Designing a minibinder for a Bacteroidota DUF6984 protein

A tryptophan on a β-strand marks this site on a DUF6984 domain-containing protein from Bacteroidota, shown here as what may be a single domain. Every structure and effect on binding below is computed, and none is measured.

Target sequence: MAERREVREEELVLVKHLIQLGGENPSDFELPMMVDDYENAVMGSINFTEPEKSPYKGDIVQVVYRDVDRVPVVITLTKNENNEILDMDFWKKDFSKLQQYPKPEDVQIFNNNGLV

Starting binder, 71 residues: RRRRRRRLVTFYARIYVGGEIYDAAVLADLDGDVDDDEVKAAAEEIKEILLSLISERYPGARVRVTIWFDN

Predicted structure:
């Protein structure tokens, strides 16, 4: 497991926005000041709560934006069985490195298409 | 006898093992009359196979698998 680091402002702003888009209230979640980058991830995925603490329960919301190279990036905000924010998971469609982190206004609700 | 058409499907997998992510993609060359429900069923079968194999390899680790497909 990678060493935890301080959450970046752009990450904190985005996760709060995603909670609201998912129809929930950001104040209902304790957002940690320390996060982990997933090992072997280059797309920007982070966990707010250690994956070993409690199992994945489900998705809060999925959104999409286009990186500066025009490649779509799907972002899924998830929660665990303790109702804590688990991870903010970036899936860039061509698996290349994330080049620009999105601003809240850049994302829009993503309709699931073939994800299981 | 020859197929009238082909259906090319890319299966994407994301595997979460503890604090690590592994991504893979496989291009499949399917019979042209394979429909979306059949592809989805195949994706669910692949997910179950991967979960089983990886959980055996990493006992005690949290394992999550997500499969996505795109034409």
């Amino acid at each position: 497991m990678a060493e935890r680091r301080e959450v970046r402002e752009e990450e904190l702003v985005l996760v709060k926005h995603l909670i609201q888009l998912g129809g929930e209230n950001p104040s209902d979640f304790e957002l940690p000041m320390m996060v982990d980058d997933y090992e072997n991830a280059v797309m920007g995925s982070i966990n707010f709560t250690e994956p070993e603490k409690s199992p994945y329960k489900g998705d809060i919301v999925q959104v999409v934006y286009r990186d500066v190279d025009r490649v779509p990036v799907v972002i899924t905000l998830t929660k665990n069985e303790n109702n804590e924010i688990l991870d903010m998971d970036f899936w860039k469609k061509d698996f290349s490195k994330l080049q620009q982190y999105p601003k809240p206004e850049d994302v829009q609700i993503f309709n699931n298409n073939g994800l299981v | 006898r020859r197929r009238r058409r082909r259906r090319l499907v890319t299966f994407y997998a994301r595997i979460y093992v503890g604090g690590e992510i592994y991504d893979a993609a496989v291009l499949a060359d399917l019979d042209g009359d394979v429909d979306d429900d059949e592809v989805k069923a195949a994706a669910e079968e692949i997910k179950e196979i991967l979960l089983s194999l990886i959980s055996e390899r990493y006992p005690g680790a949290r394992v999550r698998v997500t499969i996505w497909f795109d034409n």

The binder initially sets Tyr12, Arg14, Thr66 and Trp68 against that tryptophan, the target's Trp91. Its Arg14 and Arg64 form salt bridges with target Asp89 and Asp87. All mutations are in the binder, and each variant is built from and compared with the running best.

1. What do D23Y and R64I do to the starting design? Result: Predicted affinity decreases sharply. No reliable pose emerges, so the new contacts are unknown. Binder Asp23, on strand 2, lay against target Phe95, while Arg64, on strand 3, met target Tyr56 and Asp87. Isoleucine cannot form a salt bridge, but either mutation could be responsible.

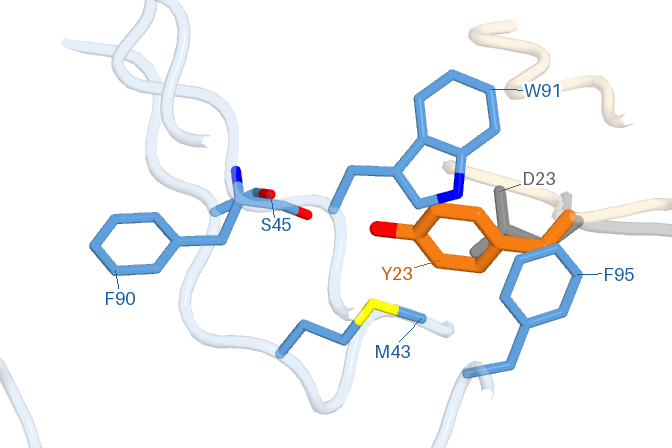
D23Y overlaid on the earlier pose near target Trp91 and Phe95, with the old side chain gray, the new one orange and target residues blue. These views use one predicted model apiece and draw its polar contacts as dashes; a bond that most other predictions lack is treated as absent in the text.

2. How does the design respond to G19N and D23N? Result: The modelled interface improves greatly, making this the running best. Loop residue Gly19 offered only a backbone hydrogen bond to target Glu39. Asn19 keeps it, adds hydrogen bonds to target Asp36, Asn47 and the Asp37 backbone, and packs against Tyr38. A neutral amide plausibly suits this acidic loop. Binder Asn23 stays on target Phe95, and its contribution cannot be separated.

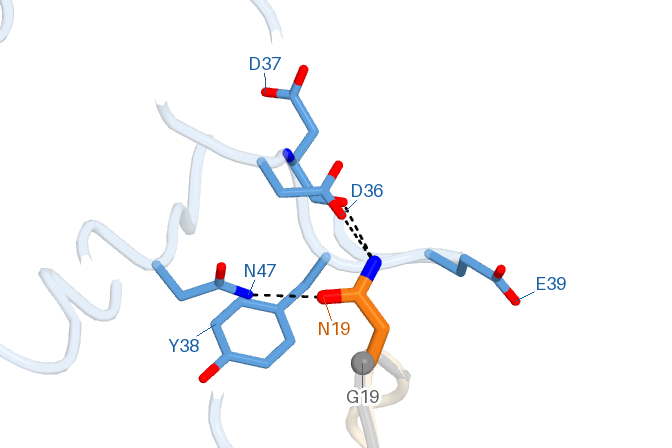
G19N beside target Asp36, Asp37, Tyr38, Glu39 and Asn47.

3. What follows from A24G, W68Y and F69W? Result: The variant is much less likely to bind, by the model, which cannot place it with confidence. Binder Trp68 rested on target Pro72, Trp91 and Lys93, whereas Ala24 and Phe69 only grazed the target. Glycine may loosen strand 2, though nothing isolates that effect.

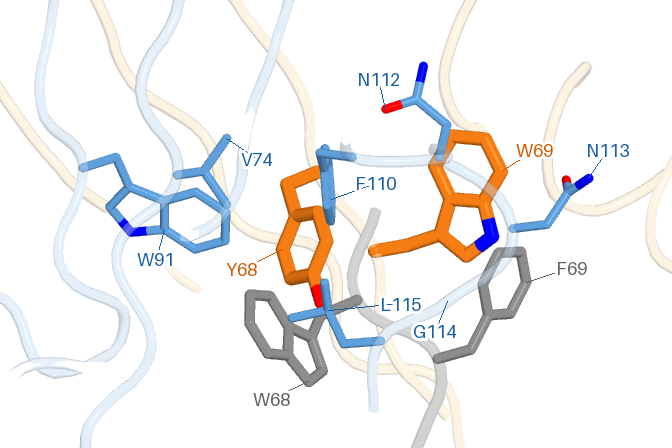
W68Y and F69W overlaid on the earlier pose near target Val74, Trp91 and Gly114.

4. How do I21L and K40E fare? Result: The variant falls far behind in the prediction. Binder Leu21, on strand 2, touches target Tyr38 as isoleucine did, while helix position 40 moves from target Asn113 to Val116. Binder Asn19 loses its packing on target Tyr38, and Arg62 its salt bridge to target Asp87. Isoleucine's branching may support the strand better, but the cause is unclear.

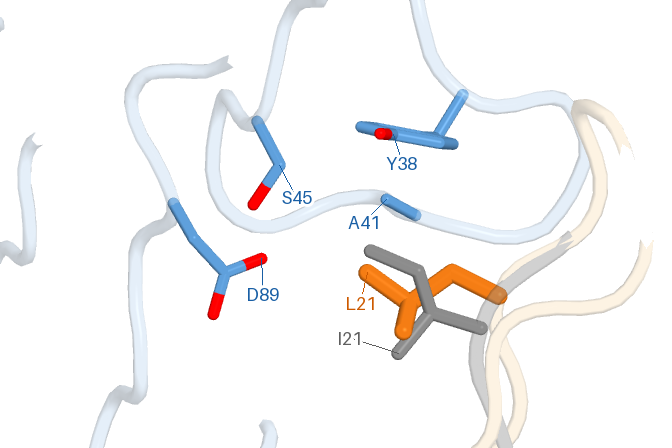
I21L near target Tyr38, Ser45 and Asp89.

5. What happens with N19F, A25L and F69W? Result: This is a far poorer predicted binder, with no dependable pose. Phenylalanine cannot reproduce the side-chain hydrogen bonds of binder Asn19, a likely cost. Leucine also adds bulk where binder Ala25 met target Phe95.

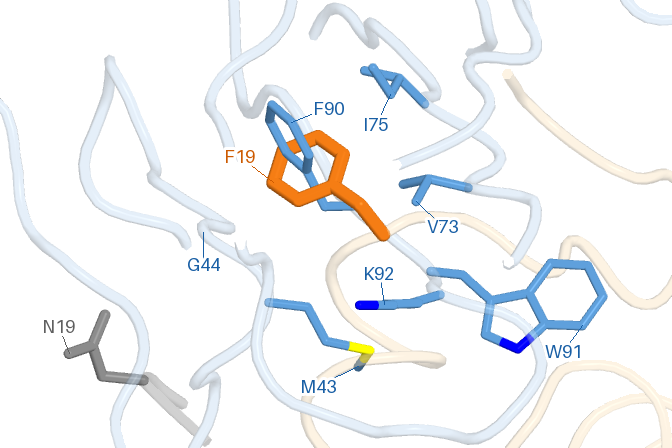
N19F overlaid on the earlier pose, with target Met43, Phe90 and Trp91.

6. What comes of G18I, R62F and W68Y? Result: Predicted affinity is about unchanged, and the running best stays. Binder position 18 remains peripheral. Phe62 trades arginine's contacts with target Tyr56 and Asp87 for packing on Glu52, Ser54 and Pro55, and binder Arg64 takes over the vacated partners. Binder Tyr68 retains target Trp91, reaches Leu115 and hydrogen-bonds to Gln62. These exchanges may balance out.

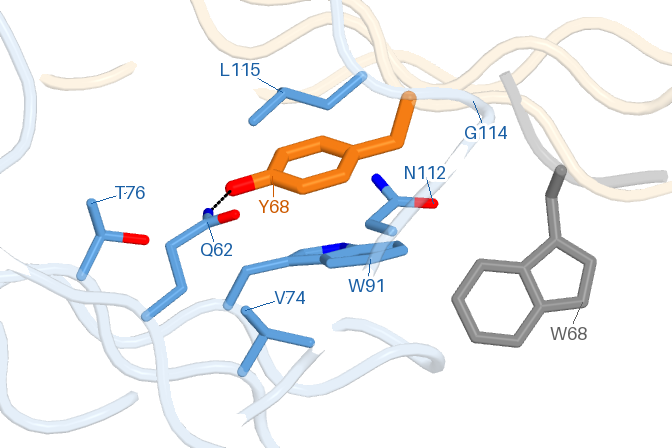
W68Y near target Gln62, Trp91 and Leu115, with the old binder overlaid on the new pose.

7. Where do Y16F, W68Y and F69W lead? Result: Predicted affinity increases substantially, and this becomes the running best. The pose shifts. On binder strand 1, Phe16 gives up a hydrogen bond to target Asp89 but packs on both it and Tyr38. Binder Tyr68 lies against target Val74 and Trp91, with its hydroxyl able to supply the new hydrogen bond to Thr76. Binder Trp69 covers target Asn113 and Gly114 and pairs backbones with Leu115. Variant 3 shared both strand 3 mutations, so the contrast points to Phe16, the retained Ala24, or both.

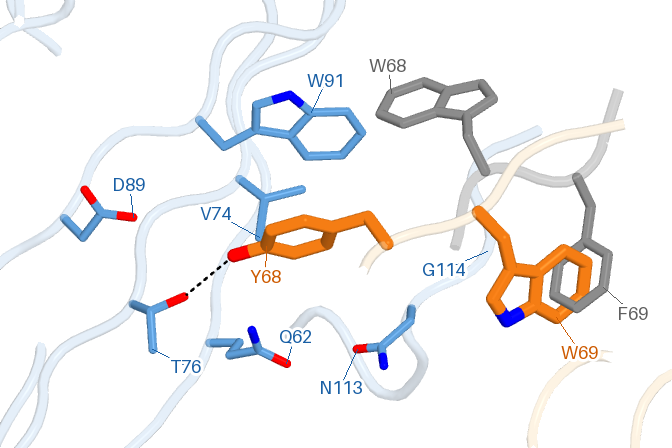
W68Y and F69W near target Val74, Thr76, Trp91 and Gly114, with the old binder overlaid on the new pose.

8. What is the effect of R14Q, F16L and Y68L? Result: The modelled interface deteriorates severely, leaving no trustworthy pose. Binder Arg14, on strand 1, engaged target Ser45, Asp89, Trp91 and the Phe90 backbone. Glutamine lacks its charge and reach, while the leucines remove two contacting rings. Any of these losses could matter.

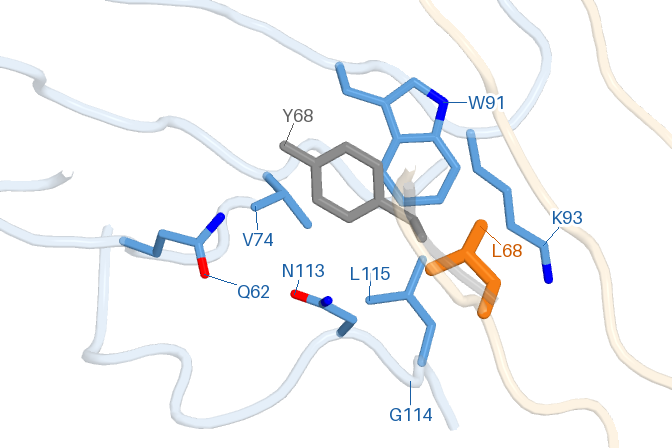
Y68L overlaid on the earlier pose near target Val74 and Trp91.

9. What about E20V, A25V and D70S? Result: The variant comes out roughly level in the prediction and is not kept. Binder Val20 still touches target Glu39, now without a like charge, and Val25 still meets target Phe95. Binder Ser70 stays on target Leu115 but drops the Lys93 salt bridge. The effects may be small or may cancel.

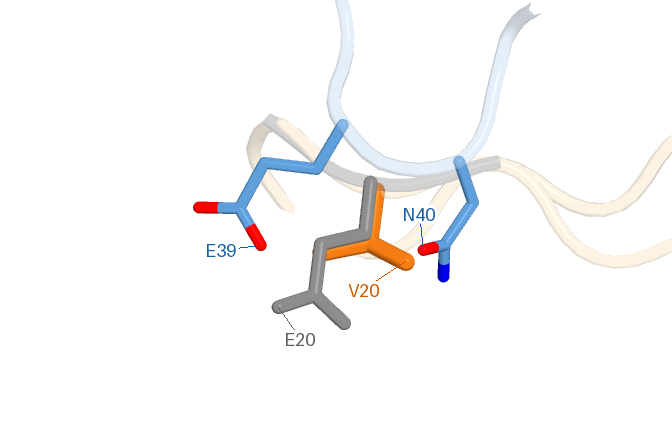
E20V beside target Glu39 and Asn40.

10. How does the model treat N19D, I67V and W69Y? Result: It makes this a poorer predicted binder. Binder Asp19 keeps only the backbone bond from asparagine's network and sits near target Asp36 and Glu39, probably repelling them. Binder Tyr69 merely brushes target Asn112 and Leu115, losing tryptophan's packing and backbone bond. Position 67 has no consistent contact either way.

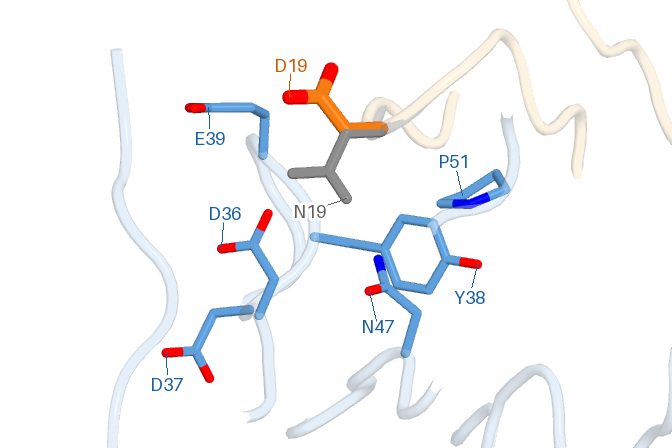
N19D beside target Asp36, Glu39 and Asn47.

11. What do N19E, N23D and Y68W bring? Result: Predicted affinity decreases steeply. Binder Glu19 hydrogen-bonds to target Asn47 but approaches Asp36 and Glu52, again suggesting repulsion. Binder Trp68 returns to target Pro72 and Lys93, keeping Trp91 but leaving Val74 and Thr76. Binder Asp23 remains on target Phe95.

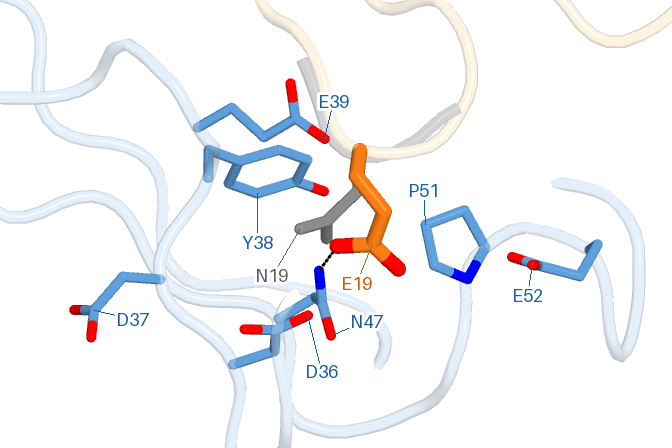
N19E near target Asp36, Glu39, Asn47 and Glu52.

12. How do A25F, R64H and Y68R play out? Result: The variant is far less likely to bind, by the model. In a shifted pose, binder Arg68 keeps target Trp91 but loses Val74 and Thr76, and His64 replaces the salt bridge to target Asp87 with a hydrogen bond. Binder Phe25 packs on target Phe95 while Tyr12 loses that contact, which may reflect crowding.

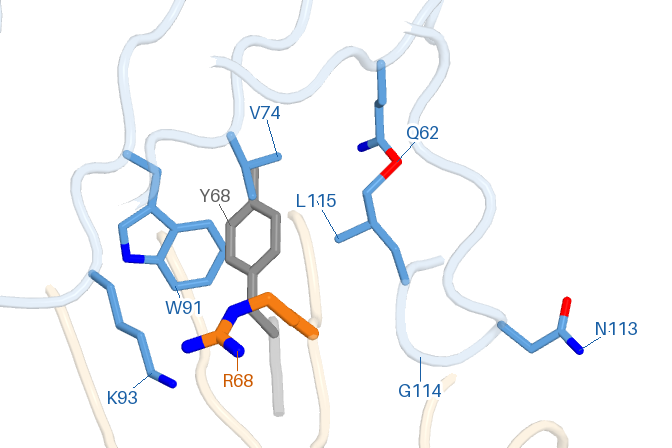
Y68R near target Val74, Trp91 and Lys93.

13. What changes with N23D and N71Q? Result: The modelled interface deteriorates greatly. Binder Asp23 still meets target Phe95, and terminal Gln71 just skims target Asn113, where asparagine had no lasting contact. The binder's helix gains contacts with target Val116, while its Tyr12 and Tyr68 lose target Lys93 and Val74, respectively. The mutated residues' own contacts do not explain the drop.

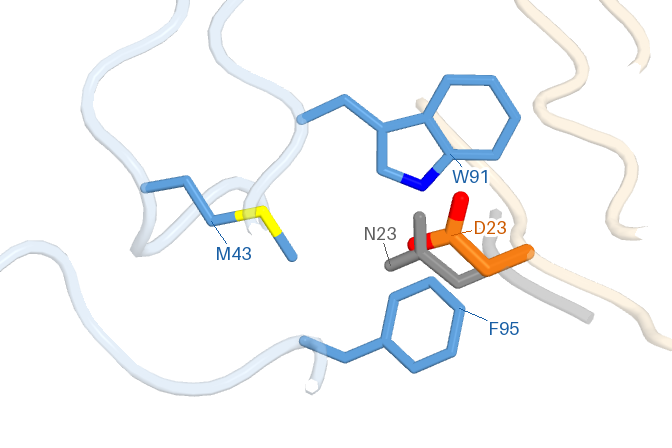
N23D near target Met43, Trp91 and Phe95.

14. What is the outcome of N23D, K40N and D70S? Result: The variant comes out ahead in the prediction and becomes the running best. Binder Asn40 touches target Asn113, where lysine had no stable partner, and Ser70 gives up the salt bridge to target Lys93. Binder Arg14 adds packing on target Asp89, and Tyr68 on Val116, although Trp69 loses its backbone bond to target Leu115. Binder Asp23 stays on target Phe95, so aspartate there is unlikely by itself to explain variants 11 and 13. No single mutation can take the credit.

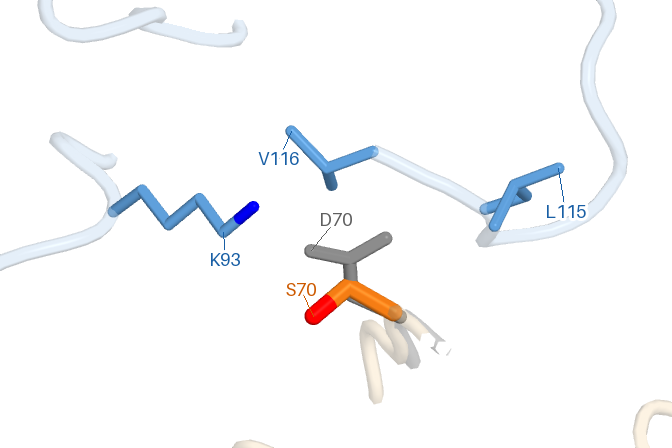
D70S beside target Lys93, Leu115 and Val116.

15. What do Y12K, I21V and I67L yield? Result: This is a much poorer predicted binder. On strand 1, binder Lys12 still touches target Trp91 and Phe95 and hydrogen-bonds to the Lys93 backbone, but a flexible chain may cover those rings less well than tyrosine. Binder Val21 retains target Tyr38. Binder Leu67 gains packing and a backbone bond with target Val116, while Tyr68 loses that partner.

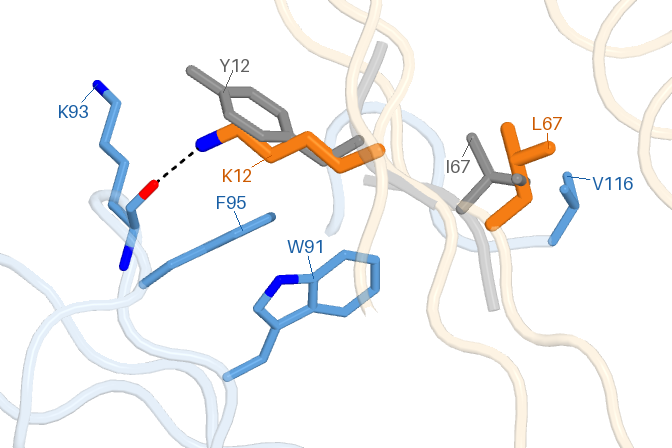
Y12K and I67L near target Trp91, Lys93, Phe95 and Val116.

16. How does the design take Y12M, R14K and I21H? Result: Predicted affinity decreases heavily, and the pose is unresolved. Methionine removes the binder's ring against target Trp91 and Phe95, and histidine puts a polar group where isoleucine met target Tyr38. Lysine keeps the charge of binder Arg14 but probably cannot match its spread of hydrogen bonds.

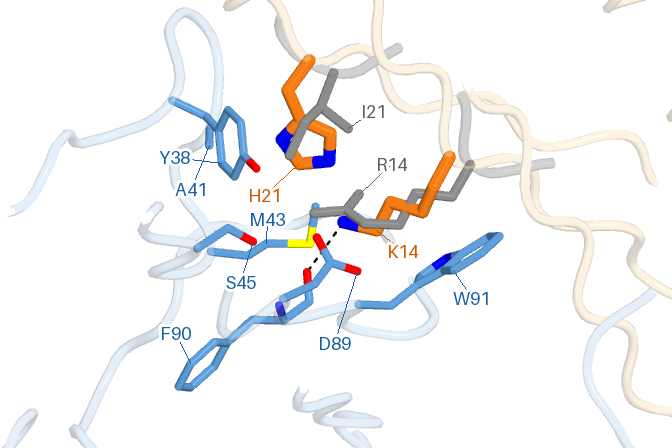
R14K and I21H overlaid on the earlier pose near target Tyr38, Asp89 and Trp91.

Variant 14 is the best overall, a far better predicted binder than the start, with a confidently modelled interface. It carries Y16F, G19N, K40N, W68Y, F69W and D70S, with position 23 back at aspartate.

Final binder: RRRRRRRLVTFYARIFVGNEIYDAAVLADLDGDVDDDEVNAAAEEIKEILLSLISERYPGARVRVTIYWSN

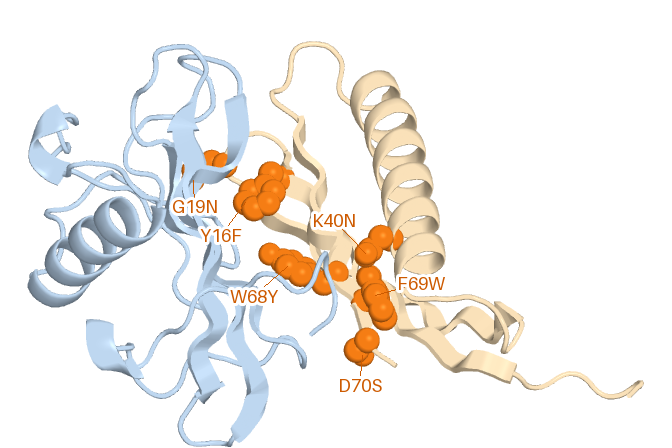
The final complex, with the target pale blue, the binder pale orange and side chains that differ from the start as orange spheres.

Because mutations came in groups, the preferences at single positions are inferences. The predictions favor surrounding target Trp91 with binder Tyr12, Arg14 and Tyr68, with Arg14 also pairing with target Asp89. They favor hydrophobic Phe16 and Ile21 against target Tyr38, and a neutral amide, Asn19, to hydrogen-bond with the acidic loop. At the edges, binder Arg64 pairs with target Asp87, and a large aromatic, Trp69, lies along the target's C-terminal tail, bonding to its backbone.

Binder positions 18, 20, 62 and 70 appear more flexible in their requirements, and position 23 can hold aspartate or asparagine, depending on context. The predictions argue against an acid or phenylalanine at 19, residues larger than valine at 25, nonaromatic residues at 12 or 68, and replacing Arg14, Ile21 or Arg64.